Reading mutations in a minibinder for a Circoviridae replication protein

The target is a putative viral replication protein from Circoviridae sp., possibly a single domain of it.

Target sequence: MSKQVIGRTFIGTLNNPTEHYPDITPAEYLEAWRTRAGAEYVTGQLEKGQEGTVHIQFFVQWKKPTKKAITALKKHCKHAHFELVKVNNGADDYCNKEDTRVEGPWEYGLKPARKNLKGDTRRRNE

Starting binder: MRERYRRMLESSGIEGDPAEVERVIALFEEIARRGGEEARRAAARAFFLSPSREALERALQAILSQ

Computed backbone of the complex, before any changes:
Amino acid sequence: MSKQVIGRTFIGTLNNPTEHYPDITPAEYLEAWRTRAGAEYVTGQLEKGQEGTVHIQFFVQWKKPTKKAITALKKHCKHAHFELVKVNNGADDYCNKEDTRVEGPWEYGLKPARKNLKGDTRRRNE
Amino acid sequence: MRERYRRMLESSGIEGDPAEVERVIALFEEIARRGGEEARRAAARAFFLSPSREALERALQAILSQ
């Protein structure tokens, strides 16, 4: 059995997105993880690495009890690289960092609740 | 143009019966021919978010009805 890393939460990286999806904006690429791949939540942005390579950096999560193998994620996008997030210690913040951002961030779906969140507009009072 | 669509479909797991894939590609080509590049790109973006041959057919009919 060709078994790989399995979980419900991943960080993804799509290098050179225009090369693979010339008709699709980064926002639409991210949204499709919800609309087509069934993710509960996705967020990410277009980033530029130090070598000038443009990539989409994103966080994607499915609702319990759904589990996905990386091979299943690759069926949705074979060009992306994925890393399992076993414990979310800010992986979604990593995908929204401002210092490498070219465009974005975008988010779709039901954002998971987080403790000690700063800059989040979900809390208006208190 | 056809290979561009084929690669997108394969890369995104939007594949299935080869005859269905060819019908989808033909629809994109006809939408481009009749509605121009803007219509083709809008159709490709919508299809990427929610694949539907029927939606492409409706988009083409709307173009032809102008």
């Amino acid at each position: 059995m060709s078994k790989q890393v399995i979980g419900r939460t991943f960080i993804g990286t799509l290098n050179n997105p225009t090369e693979h999806y010339p008709d699709i904006t980064p926002a639409e690429y991210l949204e499709a993880w919800r609309t087509r791949a069934g993710a509960e939540y996705v967020t990410g942005q277009l980033e530029k690495g130090q070598e000038g390579t443009v990539h989409i950096q994103f966080f994607v999560q499915w609702k319990k009890p759904t589990k996905k193998a990386i091979t299943a994620l690759k069926k949705h996008c074979k060009h992306a690289h994925f890393e399992l997030v076993k414990v979310n210690n800010g992986a979604d913040d990593y995908c929204n960092k401002e210092d490498t951002r070219v465009e974005g961030p975008w988010e779709y779906g039901l954002k998971p609740a987080r403790k000690n969140l700063k800059g989040d507009t979900r809390r208006r009072n208190e | 143009m056809r290979e561009r669509y084929r690669r997108m479909l394969e890369s995104s797991g939007i594949e299935g019966d080869p005859a269905e894939v060819e019908r989808v590609i033909a629809l994109f080509e006809e939408i481009a021919r009749r509605g121009g590049e803007e219509a083709r790109r809008a159709a490709a973006r919508a299809f990427f978010l929610s694949p539907s041959r029927e939606a492409l057919e409706r988009a083409l009919q709307a173009i032809l009805s102008q």

All structures and outcomes here come from a computer model's assessment of the interface, so they are predictions and not measurements.

What happens on changing the binder's serine 12 to aspartate? Ser12, in the first helix, hydrogen bonds through its backbone to the target's Arg36. Predicted affinity is lower, and the starting binder remains the working design. Asp12 keeps that bond and adds packing and a salt bridge with Arg36. These gains do not explain the result, though stripping water from a carboxylate may cost more than the pairing returns.

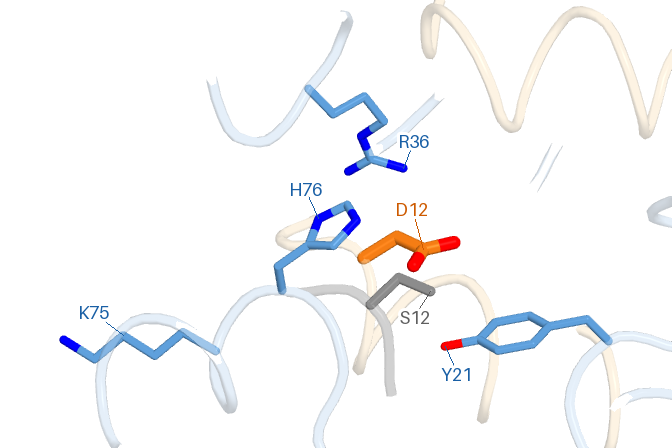
Serine 12 to aspartate near the target's Tyr21 and Arg36, with the old side chain in gray, the new one in orange and target residues in blue. In every panel, a dashed line is a polar contact in that particular model; the text counts only contacts that most of the models share.

What about alanine 44 to isoleucine? Ala44, in the binder's third helix, rests against the target's Asp23. The variant ranks far higher and becomes the working design. Ile44 meets the same residue, but the surroundings adjust: the binder's Ser12 gains a hydrogen bond to Tyr21, and its Arg41 and Arg45 gain salt bridges to Glu28 and Glu31, respectively. The binder's Glu37 no longer sits near the like-charged Asp23, while its Leu49 loses touch with Glu28. The larger hydrophobic side chain probably fills spare room and seats the helix better along these acidic residues.

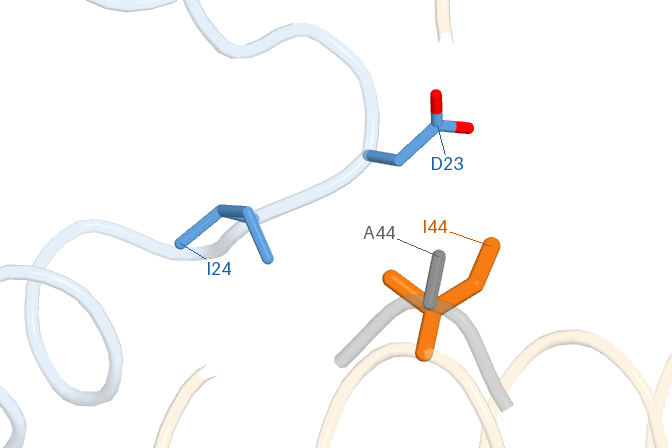
Alanine 44 to isoleucine beside the target's Asp23 and Ile24.

How does serine 12 to tryptophan fare? The binder's Ser12 now hydrogen bonds to the target's Tyr21 as well as Arg36. This mutation is predicted to impair binding severely and is not kept. Trp12 retains the backbone bond to Arg36 and lies against Tyr21 and Ile24, but the hydrogen bond to Tyr21 is gone. The binder's Met8 loses contact with those same two residues, and its Arg4 with Pro22, suggesting that the bulky ring crowds the first helix out of place.

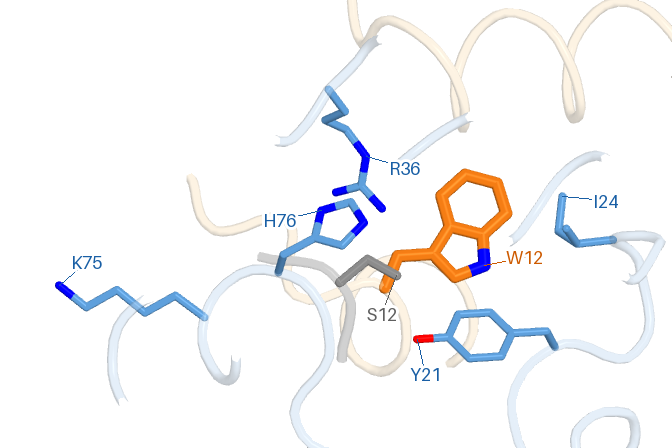
Serine 12 to tryptophan among the target's Tyr21, Ile24 and Arg36.

What follows from pairing serine 12 to glutamate with arginine 45 to tryptophan? Ser12 bonds to the target's Tyr21 and Arg36, while Arg45, in the third helix, lies against Glu28 and forms salt bridges with it and Glu31. The calculation strongly disfavors the pair, so the working design stands. The model cannot place this variant reliably. Tryptophan has no charge to offer the two glutamates, and glutamate may be too large for position 12, but their effects cannot be separated.

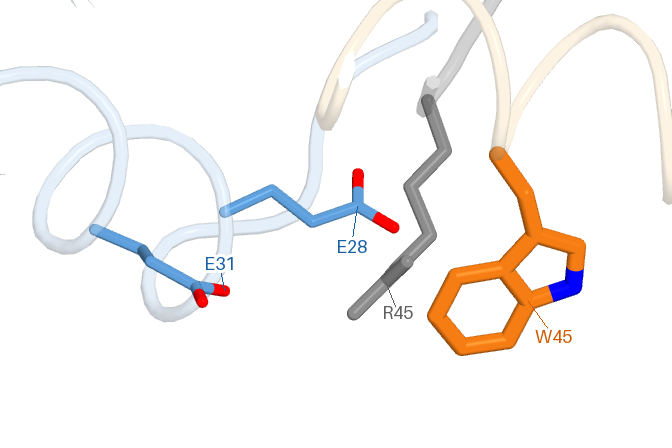
Arginine 45 to tryptophan, laid onto the working design's pose near the target's Glu28 and Glu31.

What of isoleucine 14 to valine together with leucine 49 to threonine? The binder's Ile14, in a loop, touches the target's Arg36. Its Leu49, in the third helix, covers Glu31 and Ala32 and makes a backbone hydrogen bond to Thr35. Predicted affinity is much lower, and both mutations are dropped. No dependable complex emerges. Each replacement removes hydrophobic surface, and threonine also suits a helix less well than leucine, so either could contribute.

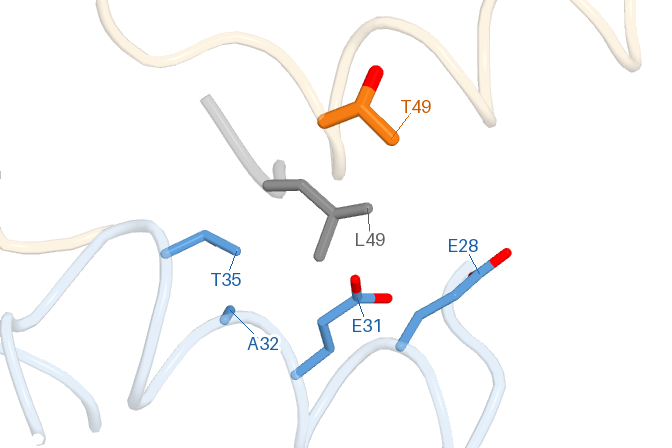
Leucine 49 to threonine, overlaid on the working design's pose by the target's Glu31, Ala32 and Thr35.

How does the binder respond to isoleucine 44 to leucine plus phenylalanine 48 to leucine? Ile44 sits on the target's Asp23. Phe48, a helical turn further on, nestles among Tyr21, Ile24, Tyr29 and Ala32, with its backbone bonded to Arg36. The variant ranks far lower and is set aside. Its binding position is uncertain. Leucine may fill this largely hydrophobic patch less completely than a flat aromatic ring, although the altered shape at position 44 could matter too.

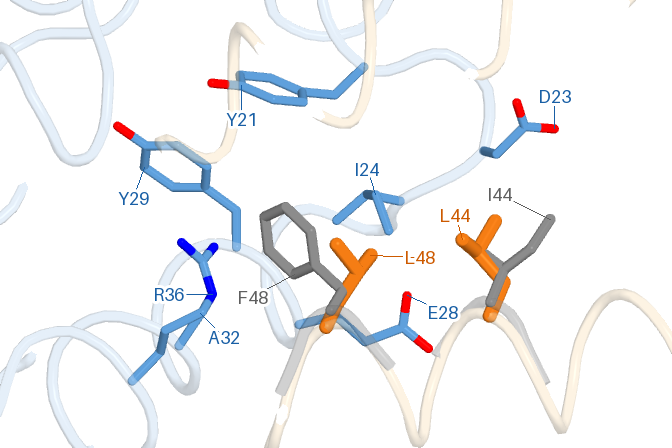
Isoleucine 44 to leucine and phenylalanine 48 to leucine, placed on the working design's pose near the target's Tyr21, Asp23, Ile24, Tyr29 and Ala32.

What does arginine 45 to asparagine do alone? The binder's Arg45 pairs with both Glu28 and Glu31 on the target. Predicted affinity falls sharply, and the arginine stays. The model finds no convincing arrangement for the variant. Asparagine is short and neutral, so the likely problem is the loss of the reach and positive charge that span two carboxylates.

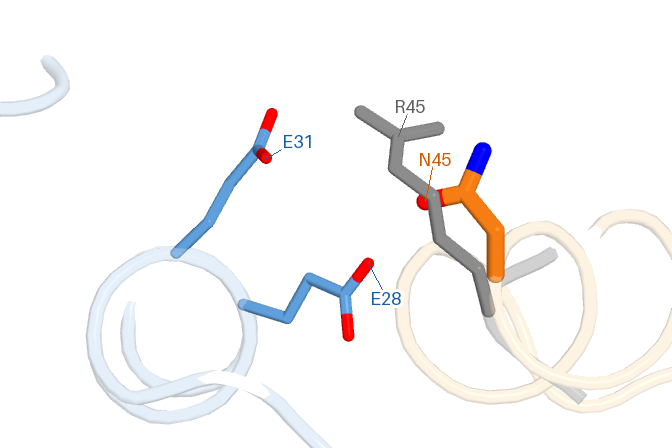
Arginine 45 to asparagine, superimposed on the working design's pose beside the target's Glu28 and Glu31.

And arginine 41 to aspartate? Arg41, in the binder's third helix, hydrogen bonds to the backbone of the target's Asp23 and forms a salt bridge with Glu28. The mutation is heavily disfavored by the calculation and goes no further. There is no trustworthy structure to inspect, but aspartate would give up both interactions and bring negative charge to an already acidic surface.

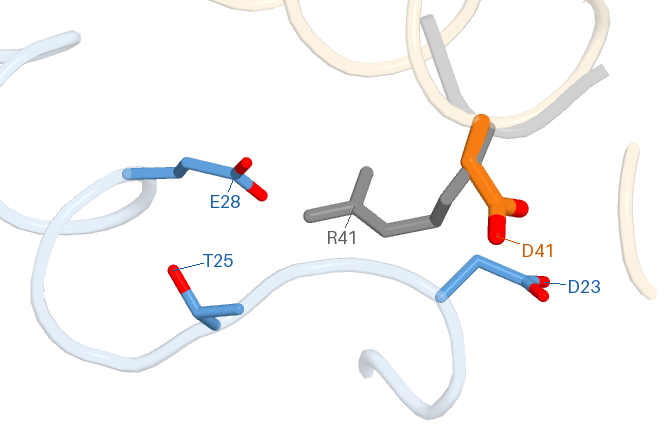
Arginine 41 to aspartate, laid onto the working design's pose near the target's Asp23, Thr25 and Glu28.

What comes of combining serine 12 to tyrosine and arginine 45 to asparagine? The serine bonds to the target's Tyr21 and Arg36, and the arginine to Glu28 and Glu31. This variant ranks far below the working design, which is retained. Its placement is unresolved. Asn45 caused a large predicted loss by itself, so the result shows little about Tyr12 except that it offers no rescue.

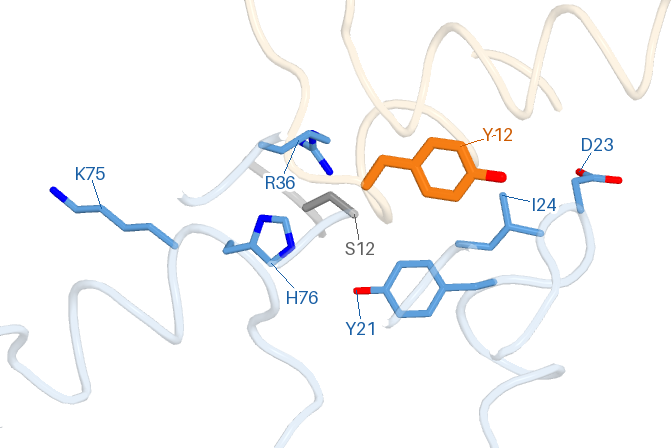
Serine 12 to tyrosine near the target's Tyr21, Ile24 and Arg36.

How does glutamate 10 to glutamine compare? Glu10, in the binder's first helix, forms a salt bridge with the target's Lys78. The change is predicted to impair binding and is not adopted. Gln10 makes no lasting contact with the target. Since the two side chains are similar in size, the missing charge probably accounts for the loss in this design.

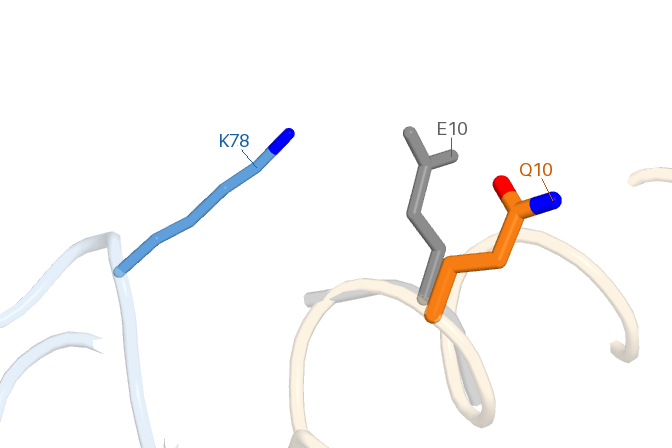
Glutamate 10 to glutamine beside the target's Lys78.

What happens with methionine 8 to isoleucine and isoleucine 44 to asparagine? Met8, in the first helix, leans on the target's Tyr21 and Ile24, and Ile44 on Asp23. The pair has much lower predicted affinity, leaving the working design unchanged. The model does not settle on a binding position. Isoleucine lacks methionine's flexible reach, and asparagine puts a polar group where hydrophobic bulk seemed to help; either may be responsible.

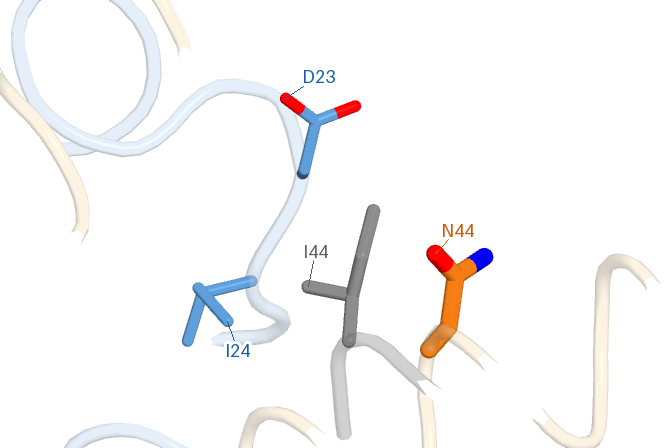
Isoleucine 44 to asparagine, overlaid on the working design's pose by the target's Asp23 and Ile24.

What about serine 12 to aspartate alongside arginine 41 to asparagine? Ser12 hydrogen bonds to the target's Tyr21 and Arg36, while Arg41 engages Glu28 and the Asp23 backbone. The calculation disfavors the combination by a wide margin, and neither mutation is kept. No reliable contacts can be read from it. Asp12 already ranked lower in the starting binder, and Asn41 cannot form a salt bridge, so both plausibly contribute.

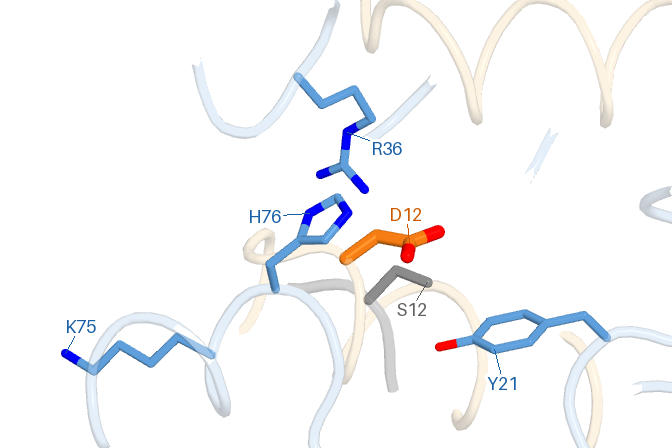
Serine 12 to aspartate with the target's Tyr21, Arg36, Lys75 and His76.

What is the effect of glutamate 15 to aspartate with valine 24 to isoleucine? The binder's Glu15 is in a loop and its Val24 in the second helix, and neither makes steady contact with the target. Predicted affinity is higher, and both mutations enter the working design. The new residues also stay off the target, yet the binder's Arg7 now touches His20 and hydrogen bonds to the Glu19 backbone. Meanwhile its Ser11 stops packing against Lys78, and its Ser12 and Gly13 lose their backbone bonds to Arg36 and Lys75, respectively. A change in loop shape or internal packing may reposition the first helix, though neither mutation can be credited alone.

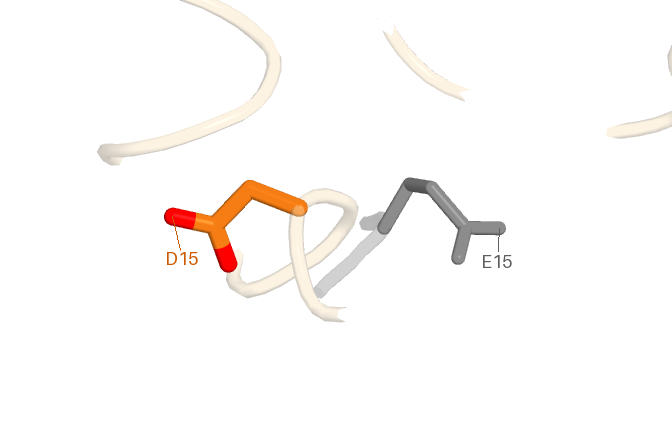
Glutamate 15 to aspartate, with the earlier binder laid onto the variant's pose and no target residue close enough to draw.

Where does arginine 7 to aspartate lead? Arg7, in the binder's first helix, contacts the target's His20 and the Glu19 backbone. The variant ranks much lower and is discarded. Asp7 forms a salt bridge with Lys78 instead, while the binder's Met8 loses Ile24 and its Ser11 loses both packing and a backbone bond with Tyr21. The new ion pair apparently cannot make up for a looser hold on this target loop.

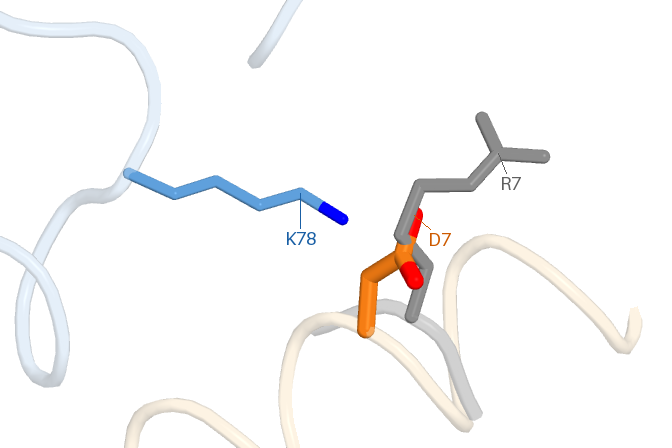
Arginine 7 to aspartate near the target's Lys78, with the earlier binder laid onto the variant's pose.

How do serine 12 to threonine and arginine 45 to serine fare together? Ser12 hydrogen bonds to the target's Tyr21, and Arg45 bridges Glu28 and Glu31. They are predicted to impair binding greatly and are not carried forward. Thr12 only grazes Arg36, and Ser45 offers one hydrogen bond to Glu28 in place of two salt bridges. The first helix also rearranges its contacts, with the binder's Met8 leaving Tyr21 and its Glu10 pairing with Lys78. Losing the arginine's charge is a likely cause, but the threonine may share the blame.

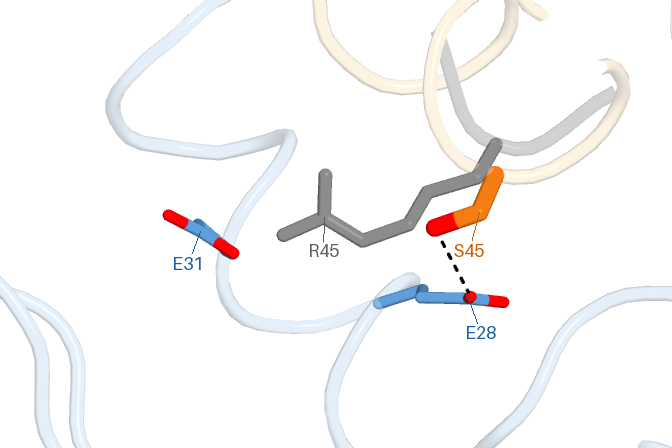
Arginine 45 to serine beside the target's Glu28 and Glu31.

What of phenylalanine 48 to arginine with leucine 49 to isoleucine? The binder's Phe48 now touches the target's Tyr21, Ile24, Glu28, Tyr29, Ala32 and Arg36, while its Leu49 meets Glu31, Ala32 and Thr35. Predicted affinity is far lower, so the working design holds. The variant cannot be positioned with confidence. Arg48 would put a charge into a mostly hydrophobic site near the target's own Arg36, although the effect of Ile49 is not isolated.

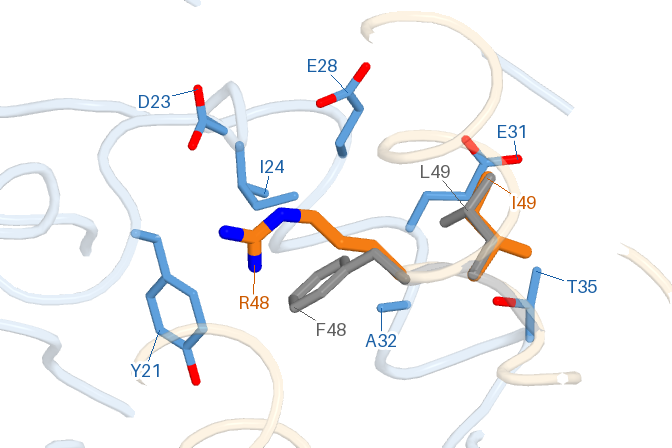
Phenylalanine 48 to arginine and leucine 49 to isoleucine, placed on the working design's pose near the target's Tyr21, Ile24, Glu31, Ala32 and Thr35.

What does glutamate 10 to threonine do? In the current working design, the binder's Glu10 only brushes the target's Lys78. The variant ranks about level, and the glutamate is retained. Thr10 makes similarly faint contact, and the binder's Ile14 gains packing against Arg36. Unlike the earlier glutamine mutation, this one has no steady salt bridge to break, which may explain the tolerance.

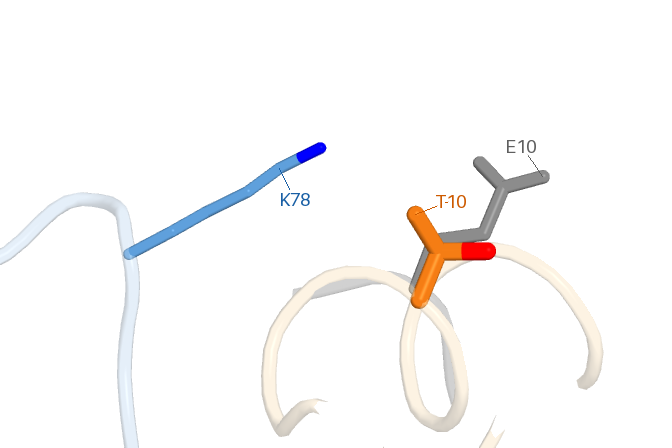
Glutamate 10 to threonine near the target's Lys78.

How about serine 12 to valine? The binder's Ser12 hydrogen bonds to the target's Tyr21. The calculation strongly disfavors valine, and the serine stays. Val12 lies against Arg36 and has no hydroxyl to offer Tyr21. The binder's Arg7 also loses His20, its Met8 loses Ile24, and its Ser11 loses a backbone bond to Tyr21. Even modest extra bulk, without the hydrogen bond, seems to unsettle the first helix.

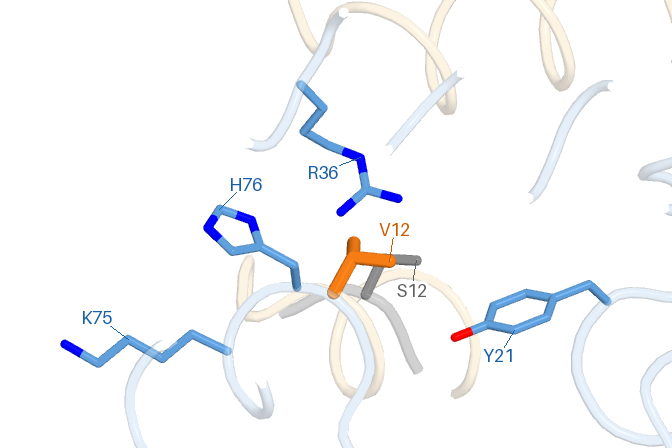
Serine 12 to valine near the target's Tyr21 and Arg36.

What follows from isoleucine 14 to methionine plus proline 51 to tyrosine? Both binder residues lie in loops, with Ile14 skimming the target's Arg36 and Pro51 resting on it. The variant ranks lower and is not taken up. Met14 has no steady contact, while Tyr51 still meets Arg36. The binder's Ser11 gains a hydrogen bond to the His20 backbone, but its Phe48 loses packing with Arg36 and its Arg45 loses the salt bridge to Glu28. Replacing the rigid proline may disturb the adjoining third helix, though the methionine could also contribute.

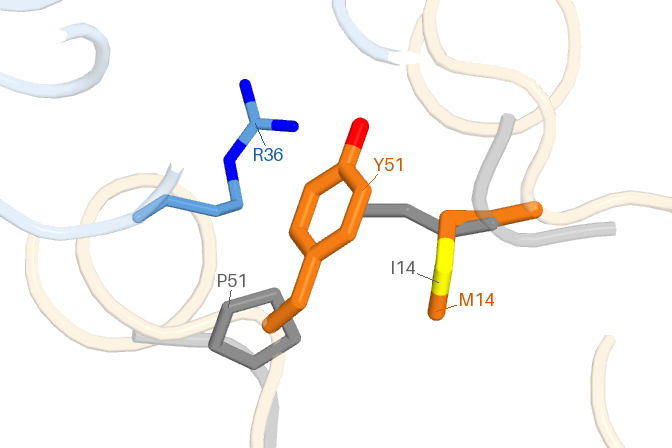
Isoleucine 14 to methionine and proline 51 to tyrosine around the target's Arg36.

The best design overall carries alanine 44 to isoleucine, glutamate 15 to aspartate and valine 24 to isoleucine. It ranks far higher than the starting binder, and its interface is predicted with confidence.

Final binder: MRERYRRMLESSGIDGDPAEVERIIALFEEIARRGGEEARRAAIRAFFLSPSREALERALQAILSQ

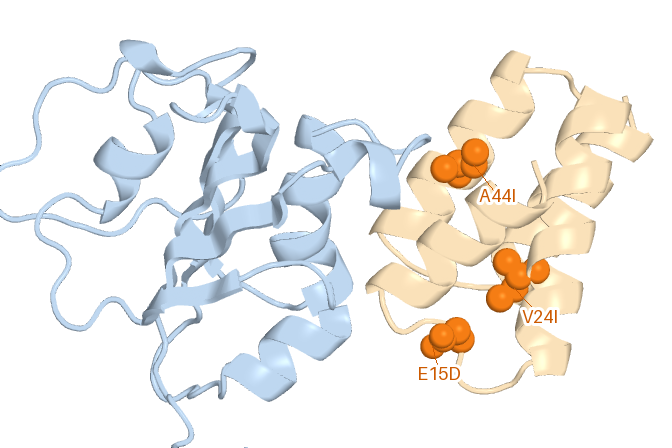
The final complex, with the target in pale blue, the binder in pale orange and the side chains that differ from the start as orange spheres.

So what does this target want from a binder? The predictions favor long, positively charged side chains facing its acidic residues: the binder's Arg41 against Glu28, and its Arg45 against Glu28 and Glu31. The binder's Arg4 and Arg40 also pair with Asp23, though neither is tested by mutation. Beside these charges, the predictions favor hydrophobic packing, with isoleucine rather than alanine at binder position 44, Phe48 in the patch formed by Tyr21, Ile24, Tyr29 and Ala32, and Leu49 over Glu31 and Ala32. The case for the binder's Phe48 and Leu49, as for its Met8 and Pro51, rests on modelled contacts and paired mutations.

Along the first helix, the calculation prefers Arg7 reaching the target's Glu19 and His20, and Met8, Ser11 and a small, hydrogen-bonding Ser12 gathered around Tyr21. It disfavors acidic residues at binder positions 7 and 41, loss of the arginine at 45, and larger side chains at 12, even when a replacement makes a new salt bridge or packing contact of its own.